Substitutions in a minibinder against a Halobacteriales molecular chaperone

The target is a molecular chaperone from Halobacteriales, or possibly one domain of it. Its binding site consists mainly of two strands, the hydrophobic side chains between them, and the neighbouring loops and helix.

Target sequence: MRREIEAFGDALVGRAGRLAGRAQERHPLPNDLLESDDAYLVVFDAPDVDIDDVQVRFAEGTVHVRIDRTREHREGFEMRFPGRGMTLDGHVDLPTGVTVDPAGASAKLTDTGVLRIEIPKVDDPDDGPVRIPTDEPVDEPDPIDPDEGTDDPDAYDPDGN

Starting minibinder, 63 residues: PPELSFKIEQFEKNGRPMYLVRARLNGREAVFEIPAPSSPEDPNAHFFDFGVIRRRIEEELRR

Predicted complex (target, then binder):
């Protein structure tokens, strides 16, 4: 009888751990958003993460982060309460009215588990009509203006990367 | 744990968008090119798989 009560209690604790982990996975990762004259800087905590576990996507003015971490196996230990989430997501909507250039982005994952993503701002795309440099041709038709927000927001699921 | 940093610069090669990647893994540097996503439906979508970057650095450093 006492062993059966302890086994039942252990099963309840294990289920509570899995629920807690799933609750963490459902909440977006917290972020810091910083701004300079030239760039945005987005910061996430990415604890217990290998380089291979990190994906960052920019689309529709939003920075998305996905982390697929795994638990380290510890010989001689048995999992009782799996309370940490393993698939974590976060996002930051960058301020509207500022055009960014994700094609010039930089990123860093530190050895202490900090993820930093820097996204440069671009010059105003309307700057061309008022600016006529004498050294450059003005009449050359440019390609399509670099409009923000033309991404397919449903394209979050990256192919095979 | 390893430390990874990189910066991209987009350019065009044979009509296809590419990233020039300058990367640093634990103090060792590599420069390489990878395909960038390009489509009218997704012109600003950029994807940074850190594992892909790390594996490409390791390939470049073996040369």
């Amino acid at each position: 009888m006492r062993r059966e009560i302890e086994a039942f209690g252990d099963a309840l604790v294990g289920r509570a751990g899995r629920l807690a982990g799933r609750a963490q996975e459902r909440h977006p990762l917290p972020n810091d958003l910083l701004e300079s004259d030239d760039a945005y800087l987005v910061v996430f905590d990415a604890p217990d993460v290998d380089i291979d576990d990190v994906q960052v996507r920019f689309a529709e003015g939003t920075v998305h982060v996905r982390i697929d971490r795994t638990r380290e196996h510890r010989e001689g230990f048995e999992m009782r309460f799996p309370g940490r989430g393993m698939t974590l997501d976060g996002h930051v909507d960058l301020p509207t009215g500022v055009t960014v250039d994700p094609a010039g982005a930089s990123a860093k994952l530190t050895d202490t588990g900090v993820l930093r993503i820097e996204i440069p701002k671009v010059d105003d795309p309307d700057d061309g009509p008022v600016r006529i440099p004498t050294d450059e041709p003005v009449d050359e038709p440019d390609p399509i203006d670099p409009d923000e927000g033309t991404d397919d927001p449903d394209a979050y699921d990256p192919d095979g990367n | 744990p390893p430390e990874l940093s990189f910066k991209i610069e987009q350019f065009e090669k044979n009509g296809r968008p590419m990233y020039l990647v300058r990367a640093r893994l634990n103090g060792r540097e590599a420069v390489f090119e990878i395909p960038a996503p390009s489509s009218p439906e997704d012109p600003n979508a950029h994807f940074f798989d850190f594992g892909v970057i790390r594996r490409r650095i390791e390939e470049e450093l073996r040369r």

All structures and outcomes here are computed predictions, with nothing measured at the bench.

At the start, the binder's first strand pairs with the target through backbone hydrogen bonds from L4, F6, I8 and Q10 to target L109, A107, A105 and A103. Binder H46 and F48 in the fourth strand, and F50 in the helix, bond likewise to target F58, V56 and V54. Every substitution is made in the working design, meaning the best binder so far, and judged against it.

The first substitution is F47->V, in the fourth strand, where the phenylalanine rests against target Q55. If it were made, binding would be expected to improve. The valine keeps Q55 and also reaches target R57, although binder D49 loses its hydrogen bond to Q55. A beta-branched residue favors strand geometry, which may help this paired segment. V47 is carried forward.

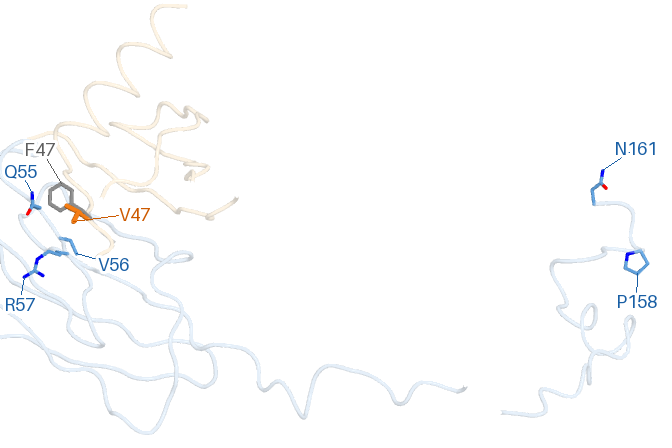
F47->V beside target Q55, V56 and R57, with the old side chain gray, the new one orange and target residues blue. Each close-up shows one of several predicted models, with close polar atoms joined by dashes; the text follows the consensus of the predictions, so the two can differ.

G51->D changes a helix glycine that only grazes target I51, D52 and V54. The variant is predicted to bind far less strongly. No reliable placement on the target emerges, so any explanation is tentative: aspartate may crowd a close approach while bringing negative charge toward target D52. G51 stays.

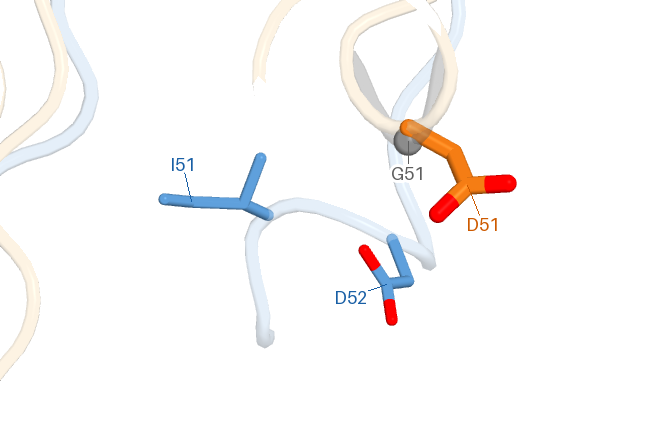
G51->D with target I51 and D52.

F50->Y adds a hydroxyl to the helix ring that sits among target I51, V54, V56, A107, L109 and L115. Against the working design, the computed result is far worse. Tyrosine keeps the backbone bond to V54 but loses V56, A107 and L115, and binder Q10 parts from target A103. This hydrophobic pocket probably accommodates a polar hydroxyl poorly. F50 stays.

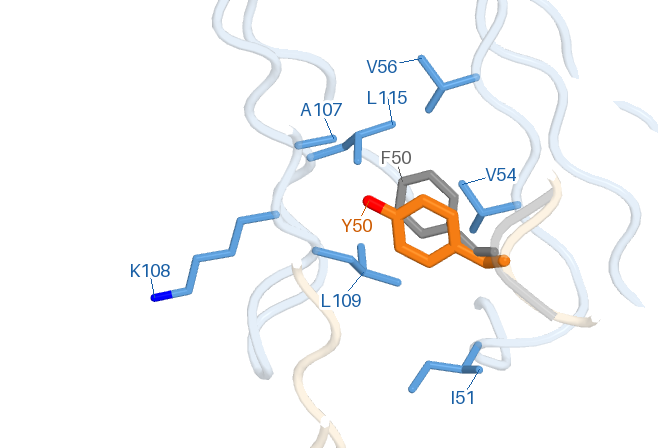
F50->Y among target I51, V54, V56, A107, L109 and L115.

H46->F replaces a fourth-strand histidine that bonds to the backbone of target F58 and touches F58, P102 and A103. The modelled interaction is essentially unaffected. The new ring keeps the backbone bond and trades A103 for target A105 and I119, while binder D42 gains a hydrogen bond to the backbone of target E60. The contacts do not explain why these gains bring no benefit. The substitution is not adopted.

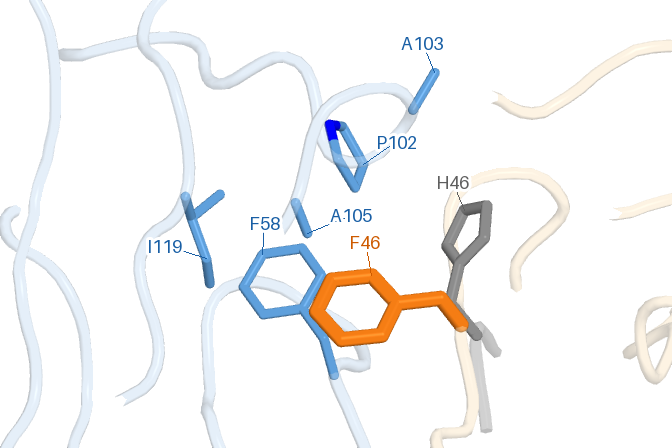
H46->F with target F58, P102, A103, A105 and I119.

H46->I puts a branched aliphatic residue at the same spot, next to target F58, P102 and A103. With this substitution, binding would be expected to improve. Isoleucine retains the backbone bond and touches P102 and A103, but no longer leans on F58. Since phenylalanine gives no gain, strand preference or shape is a likelier reason than hydrophobicity alone. I46 joins V47 in the working design.

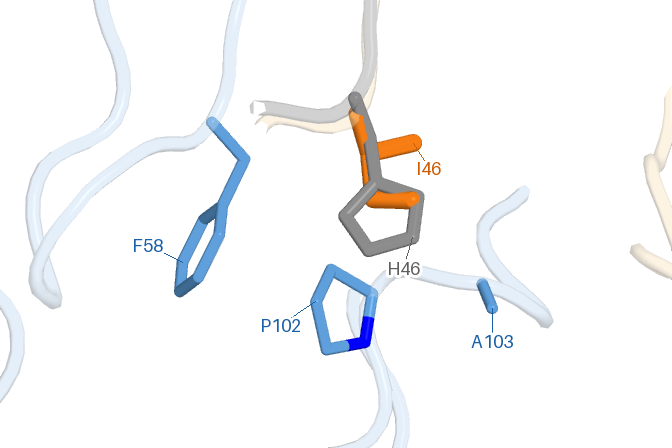
H46->I with target F58, P102 and A103.

R54->T alters a helix arginine that lies against target I51 and forms a salt bridge with target D52. Predicted binding is much weaker. Threonine hardly reaches either residue, binder R55 also loses its salt bridge to D52, and binder F50 loses target A107. Arginine seems to supply both the length to cover I51 and the charge to meet D52. R54 stays.

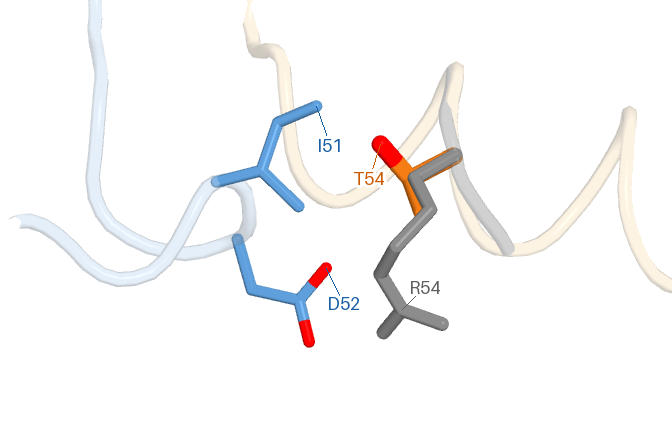
R54->T near target I51 and D52, with the old binder laid onto the new pose.

E3->N changes a loop glutamate that touches target K108 and T110, forms a salt bridge with K108, and sits near the like-charged target D111. The prediction comes out worse than for the working design. Asparagine only skims the target from K108 to D111. Losing the salt bridge and the longer reach apparently outweighs any relief of repulsion. E3 stays.

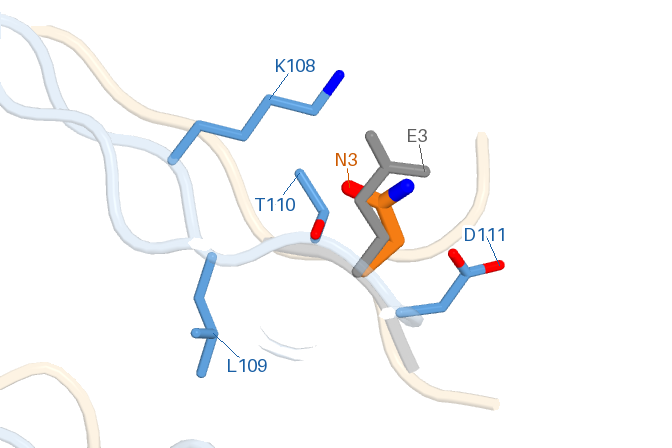
E3->N near target K108, L109, T110 and D111, with the old binder laid onto the new pose.

The next design combines Q10->P, E12->R and I46->H. In the first strand, Q10 bonds to the backbone of target A103 and E12 has no stable target contact; I46 bonds to target F58 and touches P102 and A103. The modelled interaction suffers badly. Proline touches A103 but, lacking an amide hydrogen, loses the backbone bond. R12 finds no steady partner, H46 touches F58 and P102, and binder F48 shifts from target V56 and A105 toward F58. Broken strand pairing and the loss of isoleucine may both contribute, but their shares are unknown. None is kept.

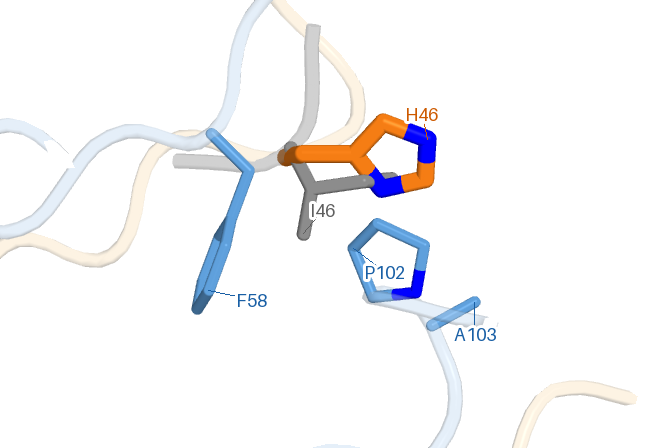
I46->H with target F58, P102 and A103.

E9->I, V47->T and F50->W come together. E9, in the first strand, just brushes target A103, V47 touches target Q55 and R57, and F50 occupies the hydrophobic pocket. If these were made, binding would be expected to be severely compromised. The binder has no dependable modelled position. An oversized ring in the pocket is plausible given the tyrosine result, though the other substitutions cannot be cleared. The working design is unchanged.

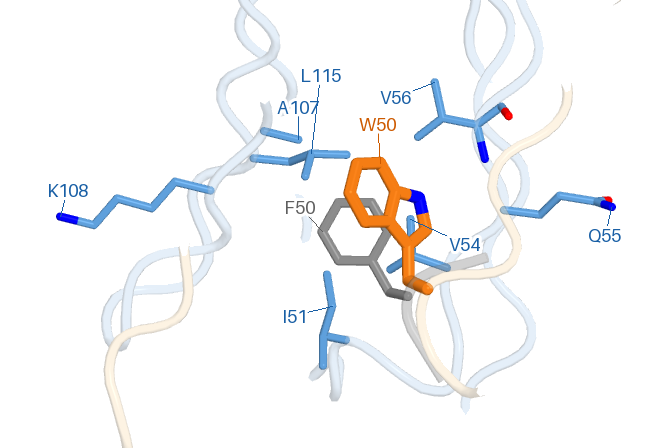
F50->W among target I51, V54, V56, A107 and L115.

E9->F alone replaces the glutamate at the fringe of target A103. This variant is predicted to bind less strongly. Phenylalanine gains a contact with V130 in a target loop, so the contacts offer no clear reason for the decline. An added hydrophobic contact need not make a better design, and this one is dropped.

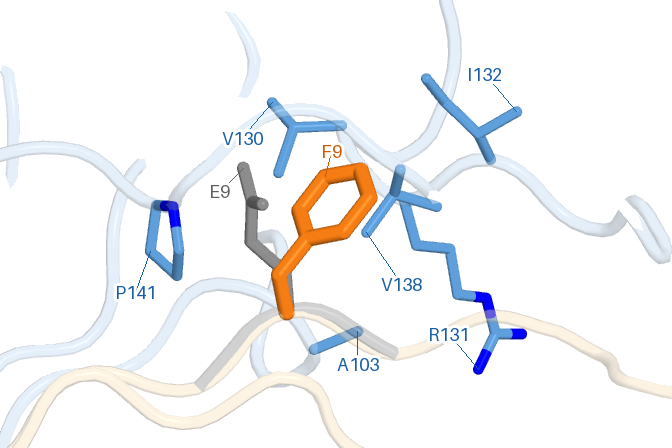
E9->F with target A103, V130, R131 and I132, with the old binder laid onto the new pose.

Another design makes P2->L, E9->Q and F50->Y. The loop proline touches target I51, E9 lies marginally against target A103, and F50 sits in the pocket. Relative to the working design, the computed outcome is far worse. The placement is too uncertain for contacts to be read. F50->Y is very damaging alone and could suffice here, which leaves the other two unjudged. None is kept.

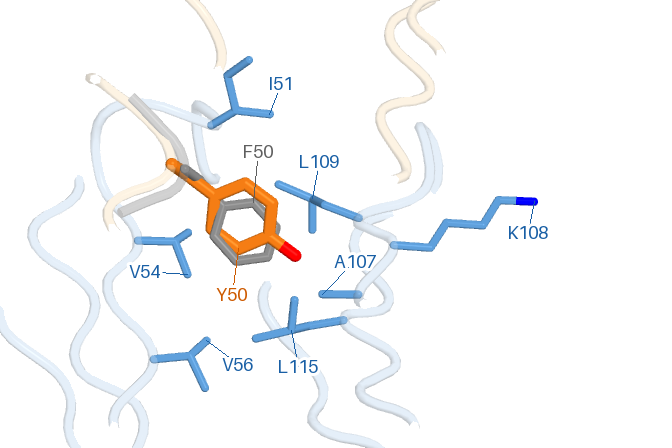
F50->Y with target I51, V54, V56, A107, L109 and L115.

E9->R, L20->H and F48->I are made together. E9 grazes target A103, L20 in the second strand has no lasting target contact, and F48 bonds to the backbone of target V56 while touching V56 and A105. The predicted interaction benefits. R9 forms a hydrogen bond to the backbone of target P129, and H20 has no steady partner. I48 keeps the V56 backbone bond and now rests on target F58, as does binder I46. The new hydrogen bond or another beta-branched strand residue could be responsible, but no substitution is isolated. All three enter the working design.

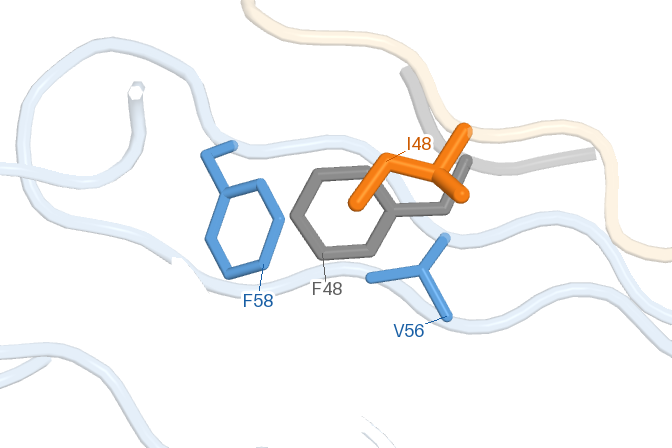
F48->I with target V56 and F58, with the old binder laid onto the new pose.

I46->H is now made alone, where isoleucine bonds to the backbone of target F58 and touches F58, P102 and A103. Were histidine restored, binding would be expected to fall sharply. It has the same partners, so contacts alone do not explain this, but the binder shifts on the target. As with the earlier gain from isoleucine, branching may help hold this strand in place. I46 stays.

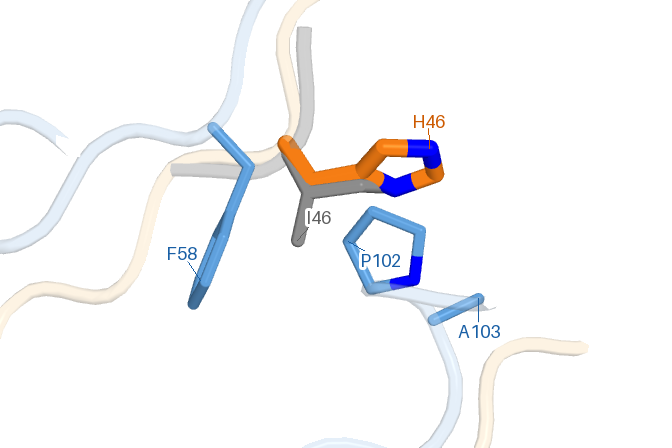
I46->H beside target F58, P102 and A103.

Q10->R changes the first-strand residue whose backbone bonds to target A103. The variant is predicted to bind about as strongly. Arginine preserves that bond and also leans on A103. The position seems to act mainly through its backbone, which arginine leaves available and proline does not. The working design keeps Q10.

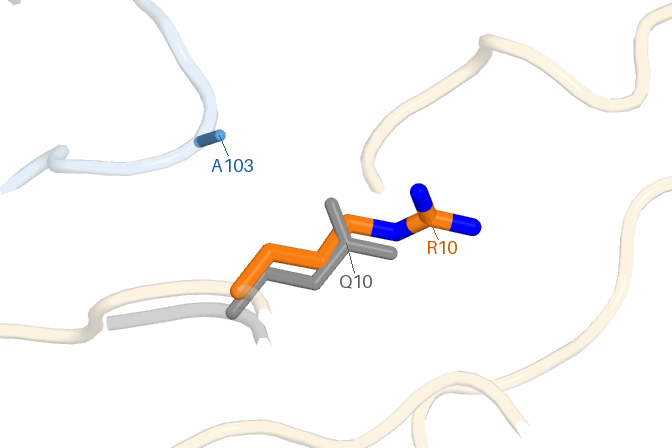
Q10->R with target A103.

I8->L, L25->R and E29->W span the first three strands. I8 touches target A103 and A105 and bonds to the A105 backbone, L25 scarcely meets target I51, and E29 has no stable target contact. Compared with the working design, the prediction is far worse. L8 retains only the backbone bond, while R25 and W29 engage no more than their predecessors. The binder shifts, and its P1, P2 and E3 lose packing against target D111, I51 and K108, although its R22 and I48 gain packing against target E140 and V56. Lost beta branching at position 8 or a disturbed binder fold could be the cause; this design cannot separate them. None is kept.

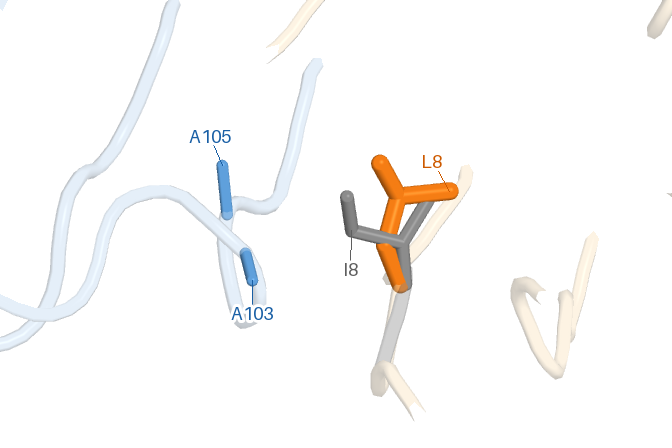
I8->L with target A103 and A105, with the old binder laid onto the new pose.

R24->K exchanges a second-strand arginine that has no persistent target contact. The modelled interaction is about the same. Lysine likewise has no steady partner, and conserving charge at such a position presumably changes little. R24 stays.

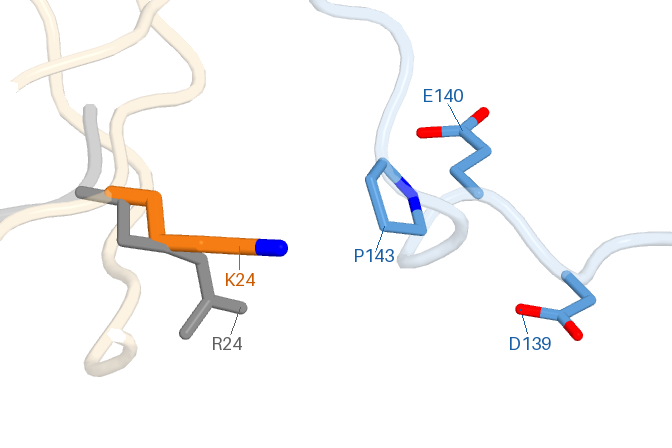
R24->K with target D139, E140 and P143.

The best design overall carries E9->R, L20->H, H46->I, F47->V and F48->I. It is predicted to bind far better than the starting minibinder, and its interface is modelled with confidence.

Final sequence: PPELSFKIRQFEKNGRPMYHVRARLNGREAVFEIPAPSSPEDPNAIVIDFGVIRRRIEEELRR

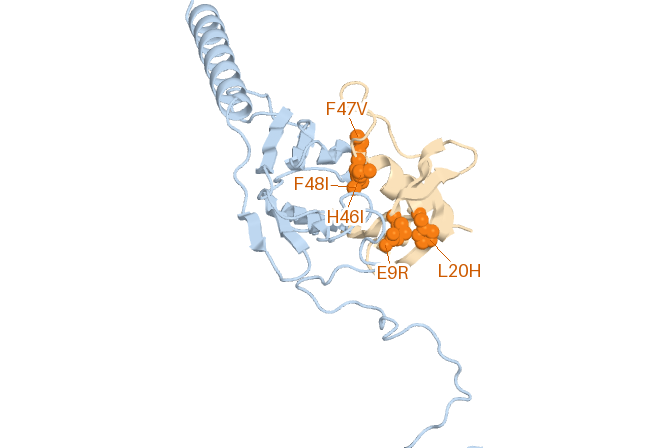
The whole final complex, with the target pale blue, the binder pale orange and side chains that differ from the start as orange spheres.

The predictions favor a binder that pairs backbone to backbone with both sides of the site: binder positions 4, 6, 8 and 10 along target L109 to A103, and positions 46, 48 and 50 along target F58 to V54. Beta-branched hydrophobic residues suit the paired strands. The evidence is direct for binder I46 and V47, while I48 and I8 are supported only by combined substitutions, as is R9 reaching target P129. Binder position 10 accepts glutamine or arginine, and position 24 arginine or lysine.

In the binder's helix, the predictions favor phenylalanine at 50 for the hydrophobic pocket, glycine over aspartate at 51, and a long, positive side chain at 54 for target I51 and D52. In the opening loop, they favor glutamate at 3 facing target K108. They argue against a larger or more polar ring at binder position 50, histidine at 46, phenylalanine at 9, short neutral replacements for the salt-bridging E3 and R54 and, less certainly, proline within a paired strand.